How does a small helical protein hold a surface that is both greasy and charged? The site considered here, on the [ribosomal protein bS18]-alanine N-acetyltransferase from Eubacteriales, mixes aromatic and aliphatic side chains with carboxylates, amides and arginines. A binder has to cover the nonpolar patches without stranding the polar groups between them.

The target sequence: MTCPDLVIRAATVQDLDDLVRLEKICFNIPWSRESLANELTANLRARVLVAEQSSGLLVGYLSGWVVLDELQINNIAVDPESRRKGIGRCLLRQMIAMAESENLSSIFLEVRERNRAARSLYASLGFLPVGGRRAYYADTGEDAVILLKKIGDN

The starting design, a 70-residue minibinder: SEEELEANNRELREKIDALIELVDERERNGPSEELDEAFASLVWEAVKLMRQRPVDEELIVELYEVAQLT

Structure prediction before any mutation:
Amino acid sequence: MTCPDLVIRAATVQDLDDLVRLEKICFNIPWSRESLANELTANLRARVLVAEQSSGLLVGYLSGWVVLDELQINNIAVDPESRRKGIGRCLLRQMIAMAESENLSSIFLEVRERNRAARSLYASLGFLPVGGRRAYYADTGEDAVILLKKIGDN
Amino acid sequence: SEEELEANNRELREKIDALIELVDERERNGPSEELDEAFASLVWEAVKLMRQRPVDEELIVELYEVAQLT
């Protein structure tokens, strides 16, 4: 599934330069080039999607790990200049479709409590607040919410 | 800072060691909902740490290896 003017696809090692760029503009502590390369090539549990414009420019990515039967989303990154254009929704919809195709049971993510736009987006996709896991935004001390989406025909 | 890196590395090492213990217990006693939830929750915490704070690359590779044992 793609959104208008975007292709959502699995990342490959050829995307490494763009992922390094997105890390630097989206996060205070970007992941290293080596760690990103390992995620793309060596980590069998990683699932990484990129959002590519028709020009070939990557404007976002989403990464997570399959742990047992659940997908733990670790990052959703959208180029600041391309935010509020539905890119995060497109990435999430494709990741949900992938989790369904792999027969995973659930998807977990964490969001800052005060991020109303992200929380509204996640709720619209069927993510609901849950307890039982430690929320972690240690750098800011900001309260966070763990969200769960159940997957499949159960 | 060097002090911050050392503290982060110690914390991640502790999580990796705890994950290894959960794998060993699972091998001895078989899977259970409690063990599997503990494993998944600890992976969650370790990954958040390594993505949000500087740590040694060697530890990241060790985490990959341990997370793949189940």
């Amino acid at each position: 599934m793609t959104c208008p003017d975007l292709v959502i696809r699995a990342a490959t090692v050829q995307d490494l330069d763009d992922l390094v760029r997105l890390e630097k503009i989206c996060f205070n502590i970007p992941w290293s080039r080596e760690s990103l390369a390992n995620e793309l090539t060596a980590n069998l549990r990683a699932r990484v999607l990129v959002a590519e414009q028709s020009s070939g420019l990557l404007v976002g990515y989403l990464s997570g790990w399959v742990v047992l039967d659940e997908l733990q989303i670790n990052n959703i990154a959208v180029d600041p200049e391309s935010r509020r254009k539905g890119i995060g929704r497109c990435l999430l919809r494709q990741m949900i479709a992938m989790a369904e195709s792999e027969n995973l049971s659930s998807i977990f993510l964490e969001v800052r409590e005060r991020n109303r736009a992200a929380r509204s987006l996640y709720a619209s996709l069927g993510f609901l607040p849950v307890g039982g896991r430690r929320a972690y935004y240690a750098d800011t001390g900001e309260d966070a919410v763990i969200l769960l989406k159940k997957i499949g025909d159960n | 800072s060097e002090e911050e890196l050392e503290a982060n590395n110690r914390e991640l090492r502790e999580k990796i060691d705890a994950l290894i213990e959960l794998v060993d217990e699972r091998e001895r006693n078989g899977p259970s909902e409690e063990l599997d939830e503990a494993f998944a929750s600890l992976v969650w915490e370790a990954v958040k740490l390594m993505r949000q704070r500087p740590v040694d690359e060697e530890l990241i590779v060790e985490l990959y290896e341990v997370a793949q044992l189940t």

Every structure and every statement about binding here came from computational prediction, with nothing measured. The binder met the target through its second and third helices, and in each round a script made substitutions in the current lead, the best design up to that point.

Round 1 changed A to K at position 40 and T to M at position 70. In the second helix, A40 made only a backbone hydrogen bond to the target's Q72, while the terminal T70 rested on the target's L68. Once both were introduced, the predicted interaction strengthened, and this became the current lead. K40 kept the backbone bond, lay along the target's V67 and L68, and formed salt bridges with D69 and E70. M70 still touched L68. Lysine's hydrocarbon stem and charged tip plausibly suited this greasy, acidic edge, though the two substitutions were not tested separately.

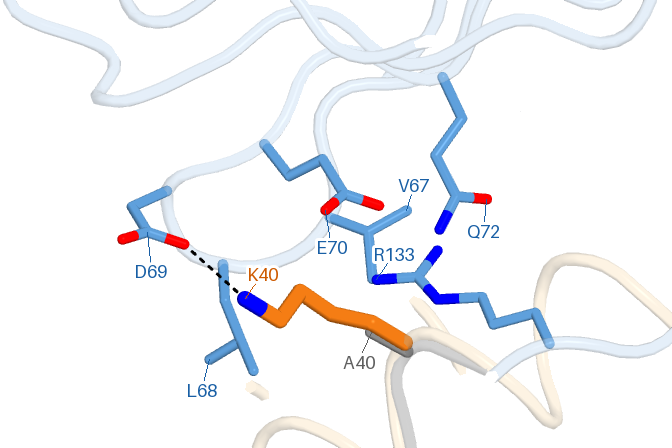
A to K at position 40 beside target residues V67 to E70 and Q72, with the old side chain gray, the new one orange and the target's residues blue. Only one of the repeated predictions is pictured each time, with dashes for its possible hydrogen bonds; the description keeps to bonds found in a majority of the models.

Round 2 changed K to I at position 40, the site of those salt bridges, and Y to F at position 64, where the third helix leaned on the target's N38, N43 and W65. The mutant was expected to bind far less avidly and was dropped. I40 retained only the target's L68 and the backbone bond, while F64 touched its W31, N38 and W65. Losing the charge pairing was a likely cost, but the missing hydroxyl may also have mattered.

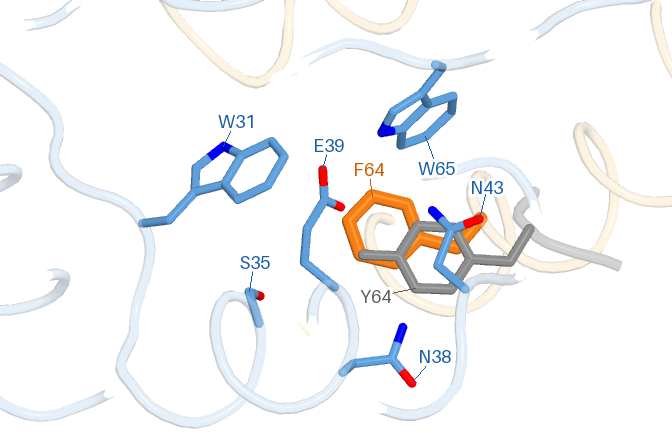
Y to F at position 64, near the target's W31, N38, N43 and W65.

Round 3 changed K to E at positions 40 and 48, and L to P at position 63. Both lysines paired with target acids, K48 with E110, and L63 sat against the target's W65. With all three applied, predicted binding went down sharply, and the lead stayed. The variant could not be placed on the target with any confidence, so its contacts are unknown. Acids facing acids and a proline within a helix were each plausible causes.

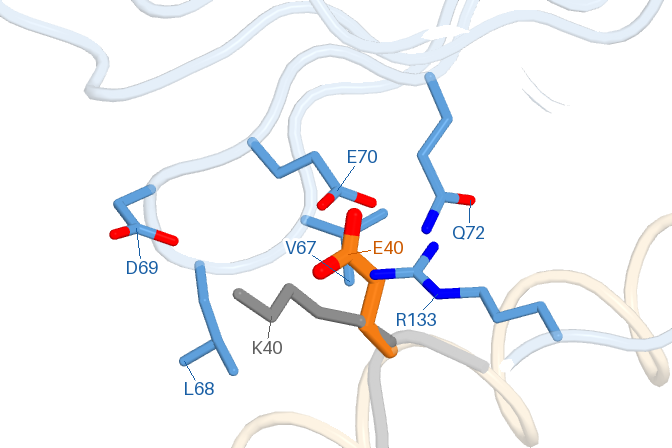
K to E at position 40 near the target's D69 and E70, with the variant laid onto the earlier design's pose.

Round 4 changed only Y to Q at position 64, replacing the ring that lay against the target's N38, N43 and W65. Modelled binding moved upward, and Q64 was carried forward. The glutamine stayed against W65 and hydrogen bonded to the target's N38 and E39. A flexible amide, able to donate and accept hydrogen bonds, apparently suited this polar rim better than a ring did.

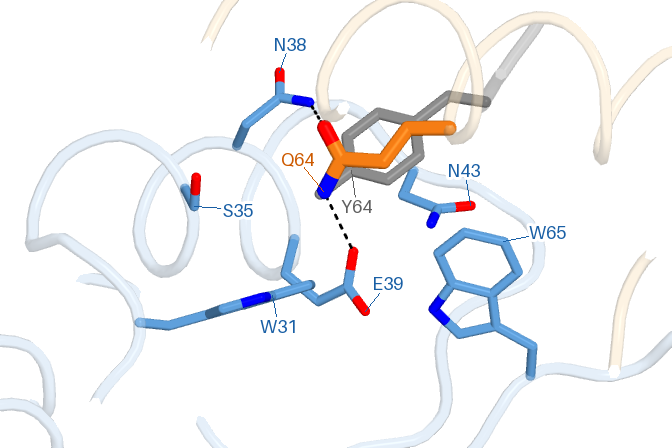
Y to Q at position 64, with the target's N38, E39 and W65.

Round 5 changed R to W at position 51. The arginine formed a salt bridge with the target's E23, lay on its W31 and hydrogen bonded to its N75. The predicted interaction suffered, so R51 stayed. Tryptophan packed against W31, N74 and N75 but made neither polar link, which suggests that bulk could not replace charge and hydrogen bonding here.

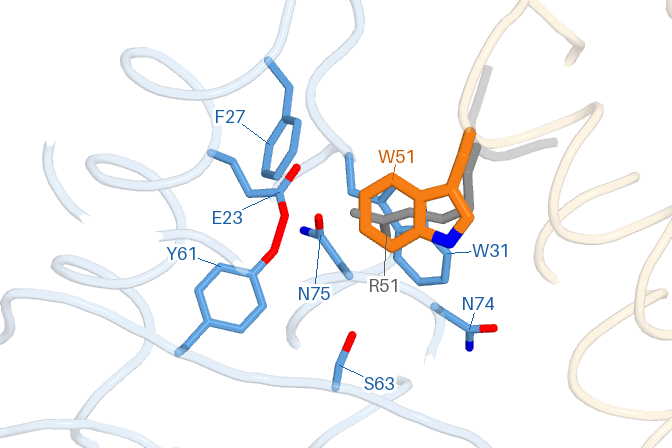
R to W at position 51, among the target's E23, W31, N74 and N75.

Round 6 changed E to D at position 45, which only grazed the target's R134. The computed interaction persisted essentially unaltered, as did the lead. The shorter acid grazed R134 too, so probably little was at stake. Elsewhere, the binder's E37 lost its salt bridge to the target's R133, at no evident cost.

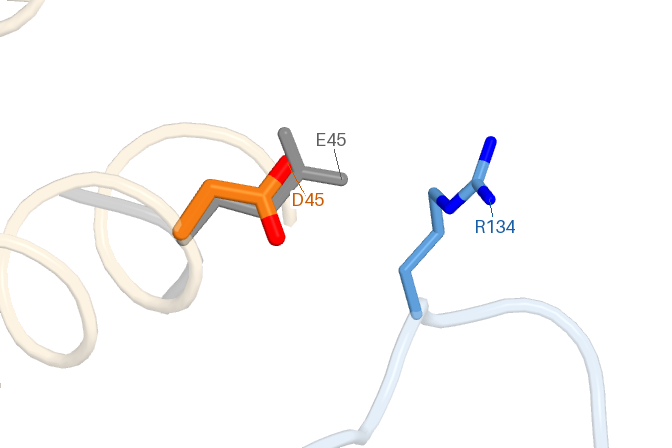
E to D at position 45, beside the target's R134.

Round 7 changed D to P at position 36, K to R at position 40 and Q to N at position 64. D36 touched the target's L68, K40 paired with its D69 and E70, and Q64 bonded to its N38 and E39. This mutant was predicted to bind much less avidly and was discarded. P36 hardly reached L68. R40 kept the salt bridges but came near the target's positively charged R133, and the shorter N64 lost its hydrogen bonds, touching N43 instead. Any of these, or proline's strain on the helix, could have contributed.

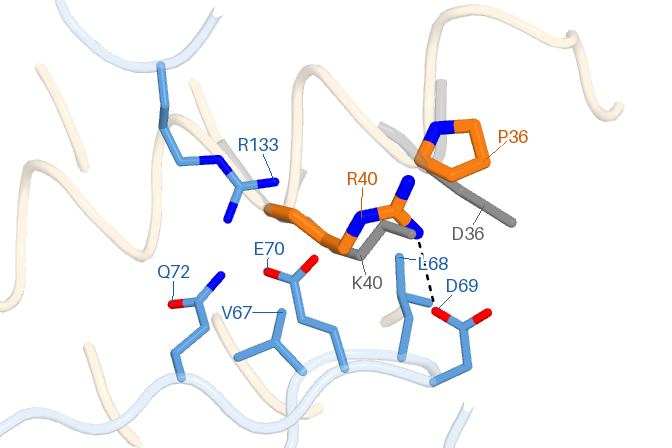
K to R at position 40 and D to P at position 36, near the target's L68, D69, E70 and R133.

Round 8 changed F to W at position 39, M to A at position 50 and V to I at position 61. F39 rested on the target's V67, M50 lay against its W31 and W65, and V61 had no consistent partner. Predicted binding went up, and all three entered the current lead. W39 packed on the target's L68, A50 made a backbone hydrogen bond to W31, and I61 reached N38. The binder's I60 also settled against W31, perhaps using room the methionine had vacated. No single substitution could be credited.

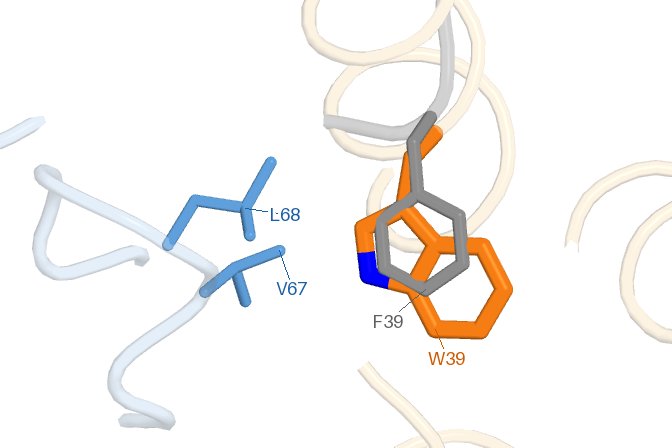
F to W at position 39, next to the target's V67 and L68.

Round 9 changed W to V at position 44, K to E at position 48 and E to L at position 57. W44 spread across the target's Q72, F108, L109, E110, R133 and I146. K48 paired with its E110, and E57 hydrogen bonded to its S32 while lying near E34. In the model, binding moved downward, and the lead was kept. V44 reached only Q72 and F108, E48 faced the like charge of E110, and L57 touched E34 without bonding to S32. Lost packing and repulsion seemed the likeliest costs.

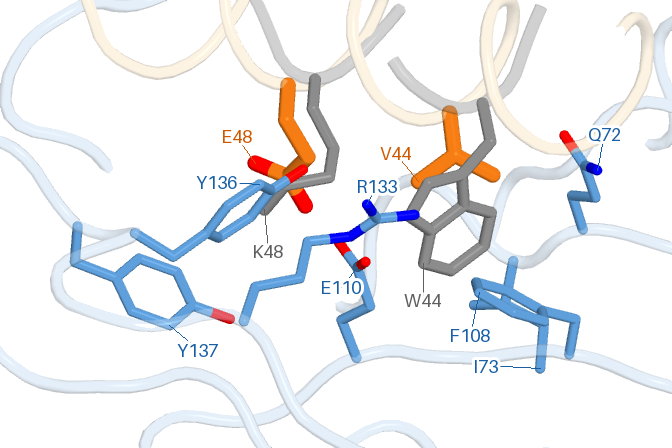
W to V at position 44 and K to E at position 48, near the target's Q72, F108, E110 and Y136.

Round 10 changed D to E at position 36, E to D at position 45 and Q to Y at position 68. D36 touched the target's L68, E45 brushed its Y136 and Y137, and Q68 hydrogen bonded to the backbone of its A42 and L44. The modelled interaction suffered, and none was retained. Both acids kept modest roles, while Y68 packed on L44 and gave up those side-chain bonds, keeping a backbone link to the target's R45. Losing the amide was the most plausible explanation, though it was not isolated.

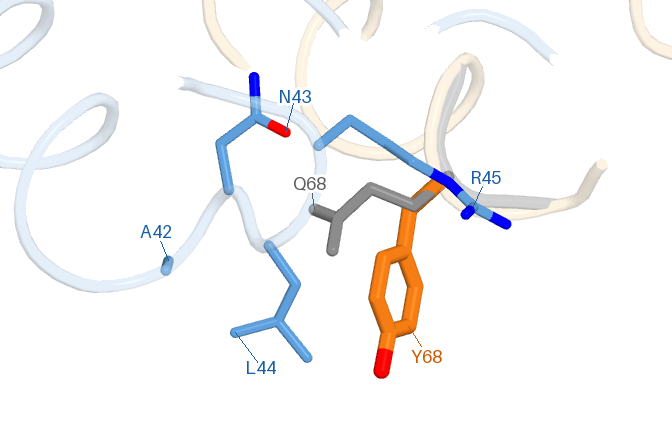
Q to Y at position 68, alongside target residues A42 to R45.

Round 11 changed E to K at position 25, in the first helix and without a stable target contact, and K to R at position 48, which paired with the target's E110 and touched its Y137. The predicted interaction remained about as strong, leaving the lead in place. K25 found no partner either. R48 kept the salt bridge and traded Y137 for a hydrogen bond to the target's Y136 backbone, apparently an even exchange.

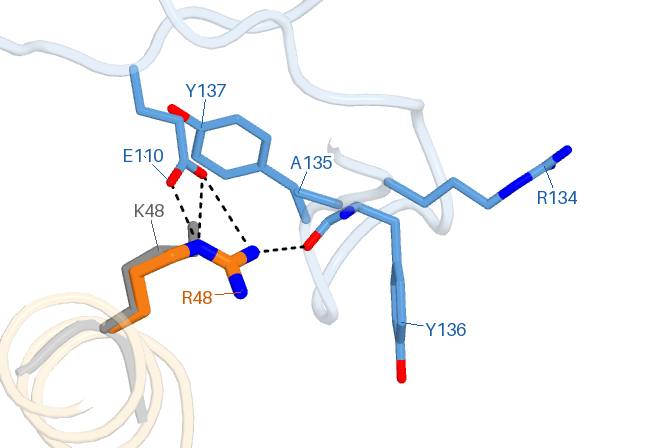
K to R at position 48, with the target's E110, Y136 and Y137.

Round 12 changed E to D at position 45, at the fringe of the target's Y136 and Y137, and K to R at position 48, opposite its E110. The mutant was expected to bind much as the current lead did and was not adopted. D45 had no lasting contact, while R48 again engaged E110 and the Y136 backbone. Preserving the positive charge was probably what counted.

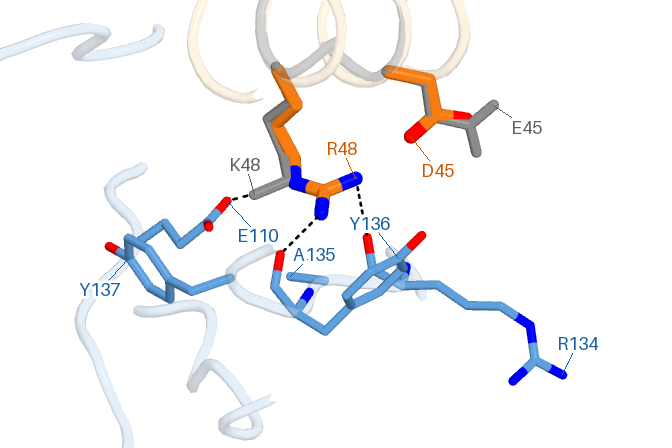
K to R at position 48 and E to D at position 45, near the target's E110 and Y136.

Round 13 changed P to L at position 54, a loop residue resting on the target's I29, and I to L at position 61, which touched its N38. Computed binding stayed roughly flat, and the lead stood. L54 scarcely met I29, while L61 touched both E34 and N38. Either the effects were small or they offset each other.

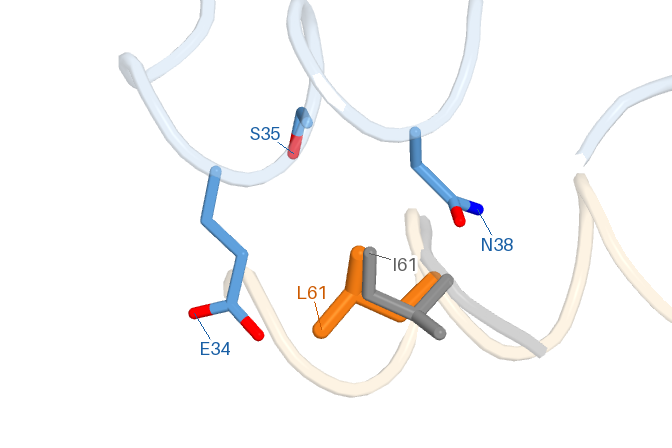
I to L at position 61, facing the target's E34, S35 and N38.

Round 14 changed E to T at position 57, where the glutamate bonded to the target's S32 and lay close to its acidic E34. Modelled binding moved neither clearly up nor down, so E57 remained. Threonine kept the hydrogen bond and the packing on E34 without the like charge, suggesting that the repulsion had cost little.

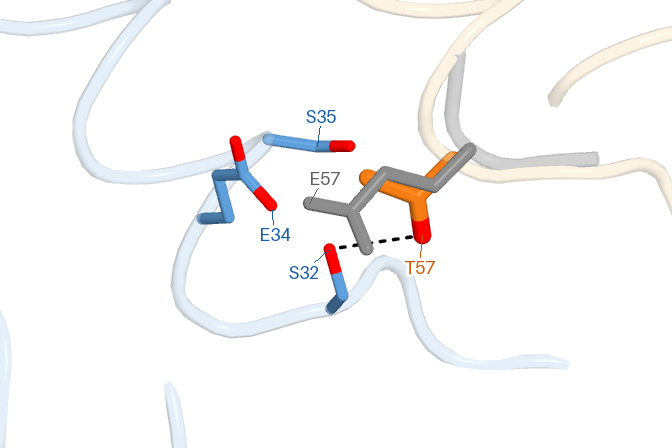
E to T at position 57, with the target's S32, E34 and S35.

Round 15 changed E to D at position 45 alone, shortening the acid that brushed the target's Y136 and Y137. The predicted interaction was essentially unaffected, and E45 stayed. D45 just skimmed the target's R134, again consistent with a peripheral position.

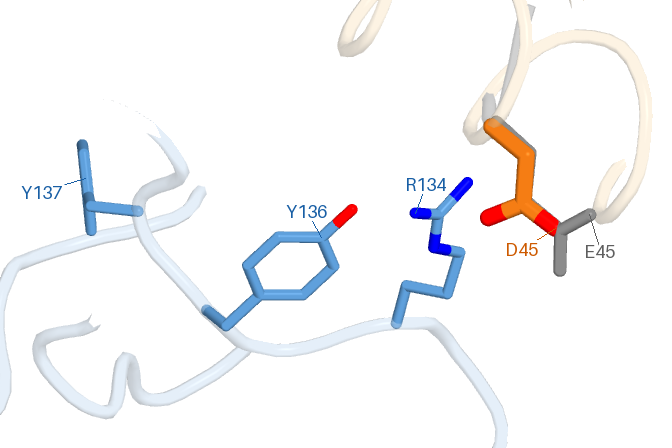
E to D at position 45, near the target's R134, Y136 and Y137.

Round 16 changed only K to R at position 48, the partner of the target's E110 and Y137. The modelled interaction held at about the same strength, and K48 was kept. Arginine preserved the salt bridge, this time without bonding to the target's Y136 backbone, so either positive side chain appeared adequate.

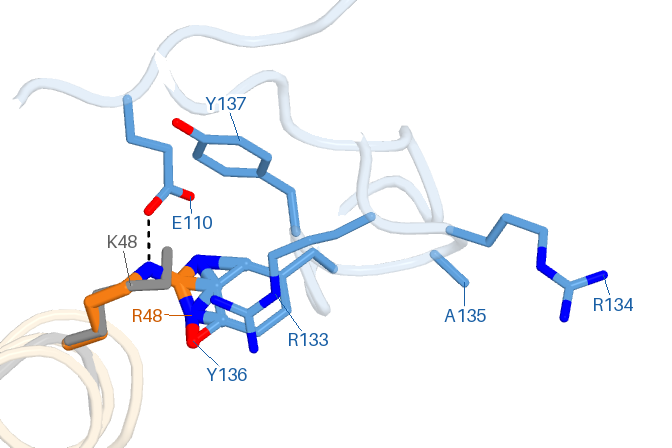
K to R at position 48, beside the target's E110, Y136 and Y137.

The best design overall came from round 8 and carried W39, K40, A50, I61, Q64 and M70. It had a confidently modelled interface and was predicted to bind far better than the starting design.

Its sequence: SEEELEANNRELREKIDALIELVDERERNGPSEELDEAWKSLVWEAVKLARQRPVDEELIIELQEVAQLM

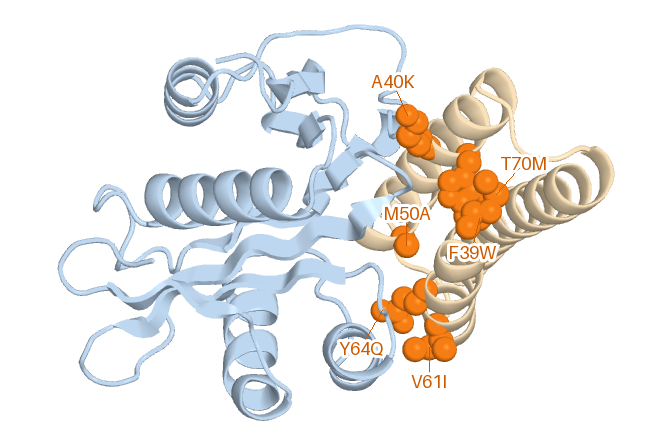
The whole final complex, with the target pale blue, the binder pale orange and side chains that differ from the start as orange spheres.

For this target, the predictions favor a nonpolar center surrounded by well-matched polar groups. In the center, the binder's V43, V47, L63 and A67 covered the target's W65, I60 met its W31, and W44 filled the broad patch around its F108. Around them, the predictions favor positive charges facing target acids: lysine at 40 for D69 and E70, lysine or arginine at 48 for E110, and arginine at 51 for E23. They also favor glutamine at 64, for the target's N38 and E39, and at 68, for its A42 and L44 backbone. Conservative swaps at 45 and 61, and threonine at 57, were tolerated.

The clearest thing to avoid is trading R51 for an aromatic ring, and tyrosine at 64 also trailed glutamine. With less certainty, because they came in combinations, the predictions argue against acids at 40 or 48, a small residue at 44, a shorter amide at 64, a ring at 68 and prolines in the binding helices.